# Nanobody variants against a Bacteroidales UDP-N-acetylmuramate-alanine ligase

Target, UDP-N-acetylmuramate-alanine ligase from Bacteroidales (possibly a single domain): MMNIETIESVYFVGAGGIGMSALVRYFLSKGKTVAGYDRTATPLTEELIAEGAQIHYEENVDLIPQACRNKKSTLVVLTPAVPEDHAELTYFRSNGFEIQKRAQVLGTITHSSKALCVQVHTERPPLRAWLRIYCISRM

Starting nanobody (numbered sequentially, like the target): QVQLQESGGGLVEAGGSLRLSCLGSGLDVSTYWMGWFRQAPGKEREFVASIKERGGTTNYADSVKGRFTISRDNAKNTVYLQMSSLKPEDTAVYYCAGYDSYYRRVWGQGTQVTVSS

Folding the sequences together gives this model.
Amino acid sequence: MMNIETIESVYFVGAGGIGMSALVRYFLSKGKTVAGYDRTATPLTEELIAEGAQIHYEENVDLIPQACRNKKSTLVVLTPAVPEDHAELTYFRSNGFEIQKRAQVLGTITHSSKALCVQVHTERPPLRAWLRIYCISRM
Amino acid sequence: QVQLQESGGGLVEAGGSLRLSCLGSGLDVSTYWMGWFRQAPGKEREFVASIKERGGTTNYADSVKGRFTISRDNAKNTVYLQMSSLKPEDTAVYYCAGYDSYYRRVWGQGTQVTVSS
């Protein structure tokens, strides 16, 4: 299982959902390279790009940034809406990358942060999602 | 080697102004996305402002809109954050961020800004 400290890059296959945007922002705040694919440009995905994420809207393996091609340091995050035959997903599976869904990623964050839980927090308007981390010292 | 070096931090009274600078070495600040983040004591690092590669389009966190301005001087390979109407809640370490030619995140060391009430 990858630890937040060993992750250098995070790649989102499906970056644009409200819950996924909280994870994008979290990893950006941790200094990670964040990139991804989404089917459709939206105000939310454009906001994430403005915040430093590298999101493209074409299903194309060649658009995966070089920084996200090292399986030892790249965590792939998958949204349920992405088809199983998505070309970029196939690339990551075939090359042995660690792929996690949102709940697994929250578990990874909790474990690395010595936290009891991680909660997605949303604010209005503009609609924004953030992670709220409830940290209690544990031995 | 690629580096970003912040400067211009300091102590300032509420309502005052300060300009932060971020000097790029080994990268061209006009080629890549550039941005500022900040981290207050006990808080997560948060986005403050960005300027898109080449196009100059800027974006700001809601908490700083109308008070902060990001800009760059390509001749000096430097990105600026002009901060005005400073508030105690703006107290933080400010980090410059960008990307290297492999599109990996590059951070500066940070510069402390302290706003006294």
């Amino acid at each position: 299982m990858m630890n937040i400290e060993t992750i250098e890059s995070v790649y989102f296959v499906g970056a644009g959902g409200i819950g996924m945007s909280a994870l994008v922002r979290y990893f950006l705040s941790k200094g990670k390279t964040v990139a991804g694919y989404d089917r459709t440009a939206t105000p939310l995905t454009e906001e994430l790009i403005a915040e430093g994420a590298q999101i493209h809207y074409e299903e194309n393996v060649d658009l995966i940034p070089q920084a996200c091609r090292n399986k030892k340091s790249t965590l792939v995050v998958l949204t349920p809406a992405v088809p199983e035959d998505h070309a970029e997903l196939t690339y990551f599976r075939s090359n042995g990358f660690e792929i996690q869904k949102r709940a697994q990623v929250l578990g990874t964050i909790t474990h690395s942060s010595k936290a009891l839980c991680v909660q997605v927090h949303t604010e209005r308007p503009p609609l924004r999602a953030w992670l709220r981390i409830y940290c209690i010292s544990r031995m | 080697q690629v580096q970003l070096q912040e400067s211009g931090g300091g102590l300032v009274e509420a309502g005052g102004s300060l300009r932060l600078s971020c000097l790029g070495s080994g990268l061209d600040v006009s080629t890549y996305w550039m941005g500022w983040f900040r981290q207050a004591p006990g808080k997560e690092r948060e986005f403050v402002a960005s300027i898109k590669e080449r196009g100059g389009t800027t974006n700001y966190a809601d908490s700083v809109k109308g008070r902060f301005t990001i800009s760059r001087d390509n001749a000096k390979n430097t990105v600026y954050l002009q901060m005005s109407s400073l508030k105690p809640e703006d107290t933080a370490v400010y980090y410059c961020a960008g990307y290297d030619s492999y599109y990996r995140r590059v951070w500066g060391q940070g510069t402390q800004v302290t706003v006294s009430s």

All structures and effects described here were predicted, and none came from binding measurements.

## Y103R

The starting nanobody was the first template, meaning the best design so far. Its CDR3 residue Tyr103 lay against target Gln54 and hydrogen-bonded to it through the main chain.

With Y103R, the variant was a much poorer predicted binder. It could not be placed reliably on the target, so the arginine's contacts were unknown. A flexible, charged side chain may have supported the loop less well than a ring in this particular sequence.

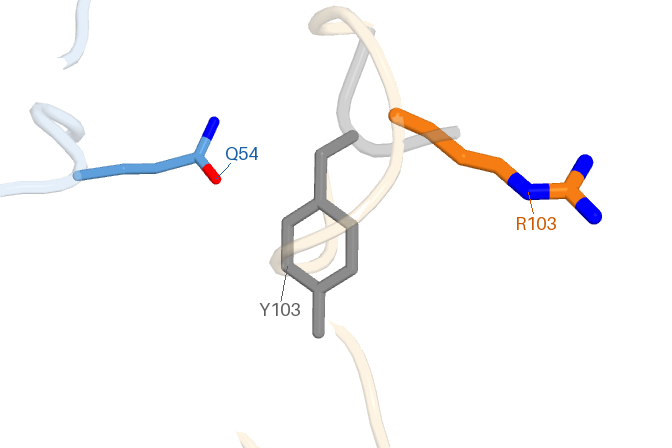
Y103R overlaid on the template's pose near target Gln54, with the old side chain in gray, the new one in orange and target residues in blue. In every panel, a dashed line is a polar contact in that particular model; the text counts only contacts that most of the models share.

## S50T, Y103I and R104Y

Binder Ser50, in CDR2, hydrogen-bonded to the backbone of target Ala50. In CDR3, Tyr103 met target Gln54 and Arg104 rested on target Ala67.

These replacements gave a far poorer predicted binder, with no dependable binding orientation. Threonine and isoleucine both branch close to the backbone, which might have crowded the interface, but no single replacement could be blamed.

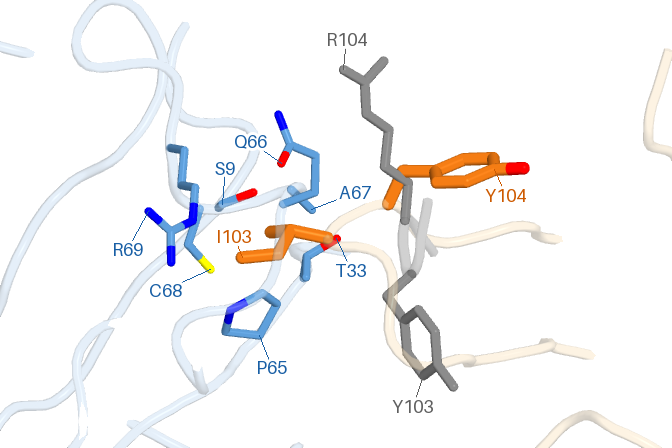
Y103I and R104Y overlaid on the template's pose, near target Thr33, Pro65, Gln66 and Ala67.

## S50G, N59P and Y99I

Binder Ser50 and Asn59, both in CDR2, converged on target Ala50. Tyr99 in CDR3 hydrogen-bonded to the backbone of target Gly52 and leaned on Gln54.

The result was a considerably poorer predicted binder whose position on the target was unresolved. Glycine and isoleucine removed hydroxyl groups, while proline could have distorted the strand around position 59. Any of these might have contributed.

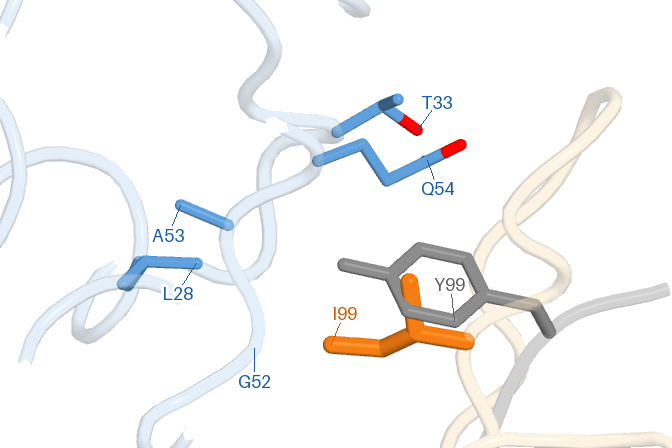
Y99I overlaid on the template's pose, beside target Gly52, Ala53 and Gln54.

## W33H and R105K

Binder Trp33, in CDR1, covered target Glu51 and Gly52 and hydrogen-bonded to the Ala50 backbone. Arg105 in CDR3 lay along target Lys32 and made a main-chain hydrogen bond to Thr33.

Although both replacements looked conservative, the variant was a much poorer predicted binder and had no trustworthy docked structure. Histidine offers less surface than tryptophan, and lysine lacks arginine's flat, hydrogen-bonding tip, so keeping a ring and a charge may not have been enough.

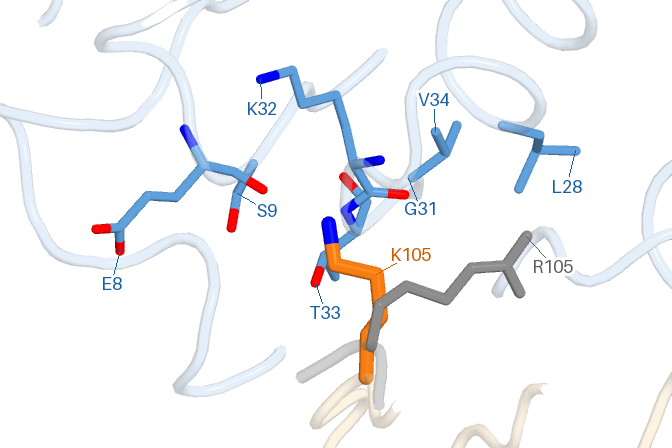
R105K overlaid on the template's pose, near target Gly31, Lys32 and Thr33.

## N59D, Y99K and Y102Q

Binder Asn59 touched target Ala50, Tyr99 engaged Gly52 and Gln54, and Tyr102 in CDR3 only grazed Ala67.

This combination also made a far poorer predicted binder, and its placement was uncertain. Asp59 would have brought a negative charge near the target's acidic helix, which carries Glu46 and Glu51. Repulsion was one possibility, though the other replacements were not tested separately.

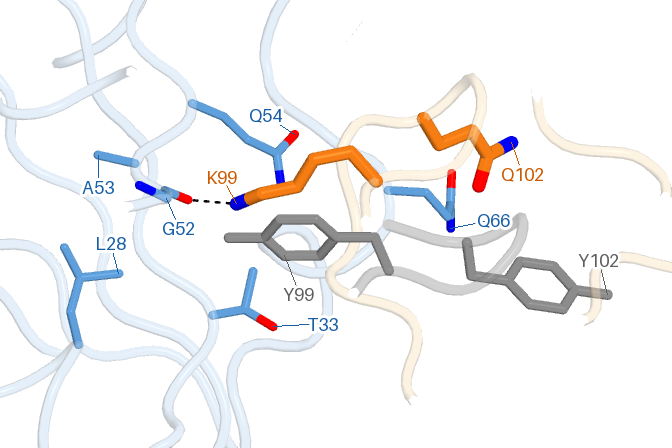
Y99K and Y102Q with target Thr33, Gly52, Gln54 and Gln66.

## Y103L and R104F

Binder Tyr103 and Arg104 contacted target Gln54 and Ala67, respectively. Both replacements put purely hydrophobic side chains there.

A much poorer predicted binder emerged, again without a credible complex. The surrounding target surface includes Glu8, Ser9 and Gln54, and covering such polar groups without offering hydrogen bonds may have been costly.

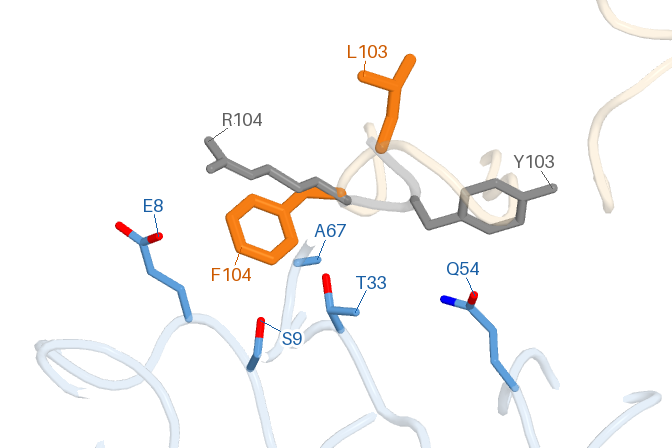
Y103L and R104F overlaid on the template's pose, near target Glu8, Gln54 and Ala67.

## Y103H

Here the only replacement was at binder Tyr103, which lay on target Gln54 and bonded to it through the main chain.

The variant was a far better predicted binder and became the template. His103 kept the main-chain bond, added a side-chain hydrogen bond to Gln54 and settled against target Pro65. Elsewhere, binder Arg105 lost its contact with target Lys32. The gain belonged to histidine alone, probably because its compact ring could pack while placing a polar nitrogen within reach of the glutamine.

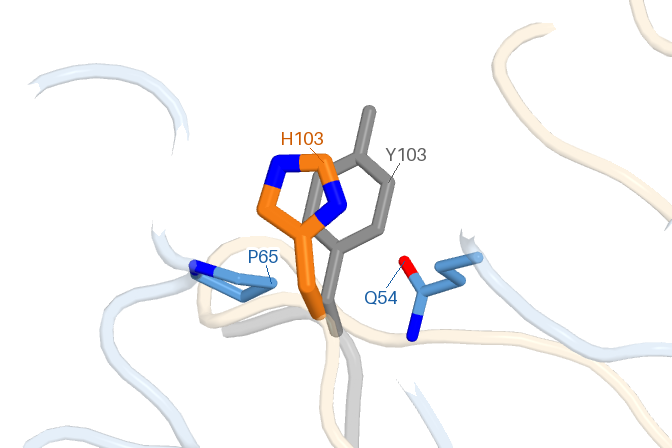
Y103H beside target Gln54 and Pro65.

## W33T and R104S

In the new template, binder Trp33 hydrogen-bonded to the backbone of target Ile49 and Ala50 and spread across Ala50, Glu51 and Gly52. Arg104 only brushed target Thr33 and Ala67.

Shrinking both side chains produced a much poorer predicted binder with no well-defined binding mode. Tryptophan had far more contact to lose, making W33T the likelier cause, although this pair could not establish that.

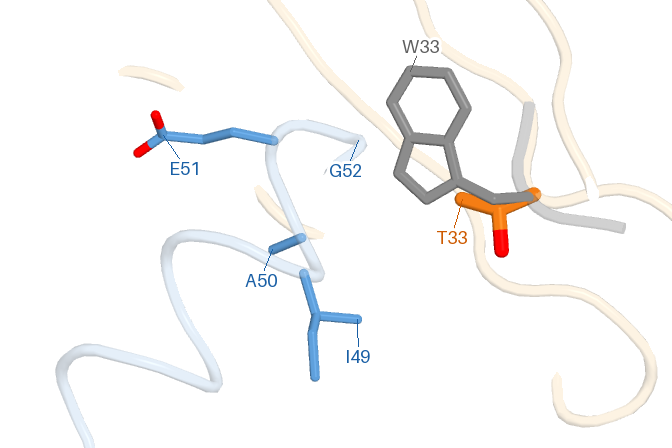
W33T overlaid on the template's pose, with target Ile49, Ala50, Glu51 and Gly52.

## N59L

Binder Asn59 sat against target Ala50, near the end of a helix.

Leucine made the nanobody a far poorer predicted binder. Leu59 still touched Ala50, but binder Phe47 no longer did, and binder Arg105 stopped resting on target Thr33. The bulkier side chain may have nudged the nanobody out of register, so a hydrophobic match to alanine brought no net benefit.

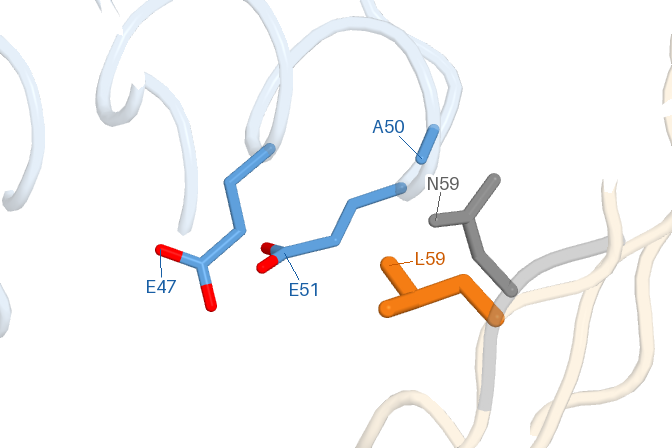
N59L near target Glu47, Ala50 and Glu51.

## K52R and Y102D

Binder Lys52, in CDR2, formed a salt bridge with target Glu46. Tyr102 now lay against target Gln66 and shared a backbone-to-backbone hydrogen bond with Ala67.

Together the replacements yielded a better predicted binder, which took over as the template. Arg52 leaned on target Ile49, without the Glu46 salt bridge in this model, and Asp102 preserved the tyrosine's contacts. Binder Arg104 gained a salt bridge with target Glu8 and firmer contact with Ala67, while binder Asp62 paired with target Arg128. The benefit may have come from these indirect adjustments, and neither replacement could be credited alone.

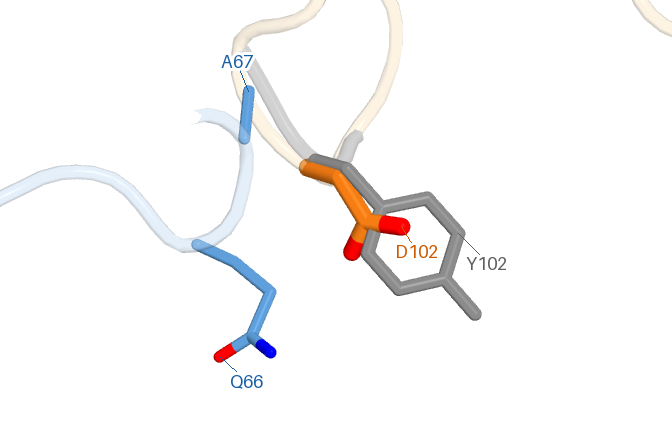
Y102D beside target Gln66 and Ala67.

## D102Q and R105Y

Binder Asp102 contacted target Gln66 and Ala67. Arg105 lay on target Thr33, bonded to it through the main chain, and also hydrogen-bonded to the Gly52 backbone.

The variant was a much poorer predicted binder, with no reliable fit to the target. Tyrosine probably could not reproduce arginine's reach from Thr33 to Gly52. However, Gln102 had now appeared twice in variants that were set aside, so it remained a suspect too.

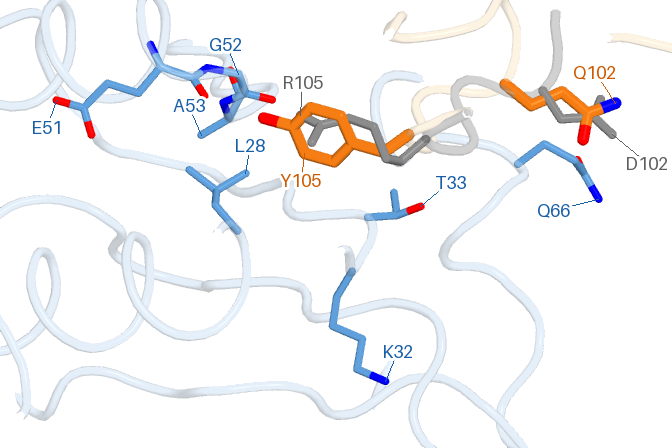
D102Q and R105Y overlaid on the template's pose, near target Thr33, Gly52 and Gln66.

## H103Y and R104N

Binder His103 hydrogen-bonded to target Gln54 and touched Pro65, while Arg104 paired with Glu8 and rested on Ala67.

Restoring tyrosine alongside Asn104 left a far poorer predicted binder. Tyr103 touched Gln54 and Pro65 but no longer hydrogen-bonded to Gln54, and its main-chain bond moved to target Thr33. Asn104 lost the salt bridge and only skimmed Thr33 and Ala67. Binder Arg105 lost its packing on Thr33 and its bond to Gly52, and framework Trp107 lost its bond to the target Gly31 backbone. These scattered losses suggested that CDR3 had shifted as a unit.

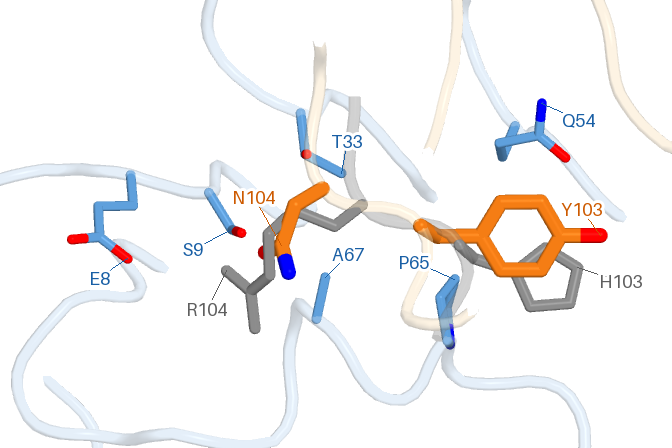
H103Y and R104N among target Glu8, Thr33, Gln54, Pro65 and Ala67.

## D28T, Y99T and H103R

Binder Asp28, in CDR1, had no lasting target contact. Tyr99 bonded to the target Gly52 backbone and leaned on Gln54, and His103 engaged Gln54 and Pro65.

This variant was a better predicted binder and became the template. Arg103 kept histidine's contacts and also reached the backbone of target Leu63 with a hydrogen bond. Thr99 only grazed Gln54, Thr28 made no steady contact, and the salt bridge from binder Asp62 to target Arg128 disappeared.

Arginine at 103 had been unfavorable in the starting sequence, so context evidently mattered. The smaller Thr99 may have made room near Gln54, or Asp102 may have helped position the loop, but neither idea was tested in isolation.

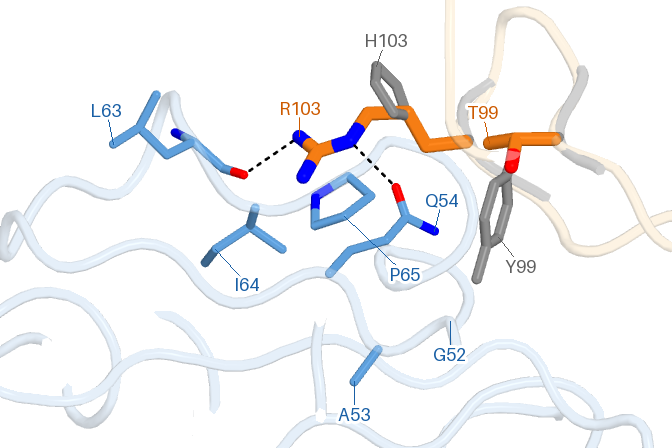
H103R and Y99T near target Gly52, Gln54, Leu63 and Pro65.

## S50D

Binder Ser50 still hydrogen-bonded to the backbone of target Ala50.

With aspartate there, the nanobody was a much poorer predicted binder and could not be docked with confidence. Serine's hydroxyl can donate a hydrogen bond to a backbone carbonyl, whereas a carboxylate cannot. The added bulk and negative charge near target Glu51 probably compounded the loss.

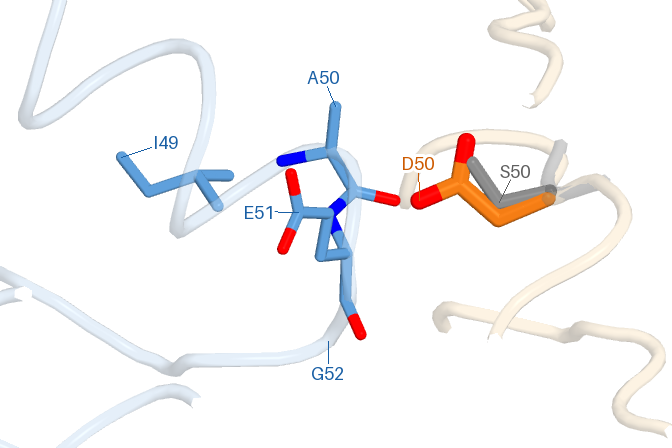
S50D overlaid on the template's pose, beside target Ile49, Ala50, Glu51 and Gly52.

## W33I and S50N

Binder Trp33 and Ser50 both hydrogen-bonded to the target backbone at Ala50, and the tryptophan also bonded to Ile49 and covered Ala50 through Gly52.

The pair gave a far poorer predicted binder whose orientation stayed unsettled. Isoleucine lacks the indole's broad face and NH donor. Asparagine can donate a hydrogen bond but may have been too long for serine's place, and the two effects could not be separated.

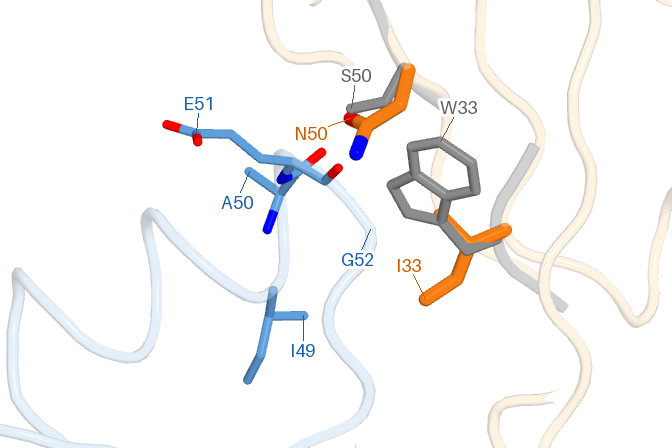
W33I and S50N overlaid on the template's pose, with target Ile49, Ala50, Glu51 and Gly52.

## The best design and what the predictions favored

The best design carried D28T, K52R, Y99T, Y102D and Y103R. It was a far better predicted binder than the starting nanobody, with a confidently modelled interface.

Final sequence: QVQLQESGGGLVEAGGSLRLSCLGSGLTVSTYWMGWFRQAPGKEREFVASIRERGGTTNYADSVKGRFTISRDNAKNTVYLQMSSLKPEDTAVYYCAGTDSDRRRVWGQGTQVTVSS

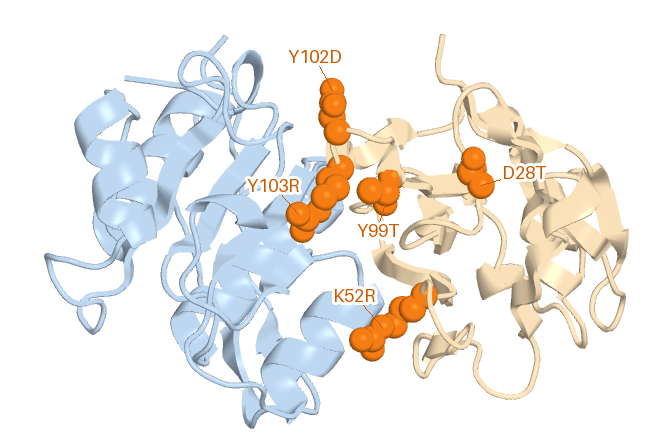
The final complex, with the target in pale blue, the binder in pale orange and side chains that differ from the start as orange spheres.

Around target Ile49 to Gly52, the predictions favored a broad aromatic donor at binder position 33 (Trp), a small hydroxyl at 50 (Ser) and a compact amide at 59 (Asn), supported by framework Phe47. Binder Arg52 touched target Ile49 and paired with Glu46 in the final model, while framework Glu44 paired with target Lys30.

In CDR3, position 103 did best with a side chain that could hydrogen-bond to target Gln54 and rest on Pro65, meaning histidine or, in the later sequence, arginine. Binder Arg104 supplied a positive charge for target Glu8, Arg105 spanned Thr33 and Gly52, and neighboring Trp107 held Gly31. The tyrosines at 99 and 102 were replaceable by threonine and aspartate, with the main chain at 102 still bonding to target Ala67.

The clearest things to avoid were aspartate at binder position 50 and leucine at 59, each unfavorable on its own. On the weaker evidence of combined replacements, the predictions also disfavored shrinking Trp33, putting aliphatic side chains at 103, and giving up the arginines at 104 and 105.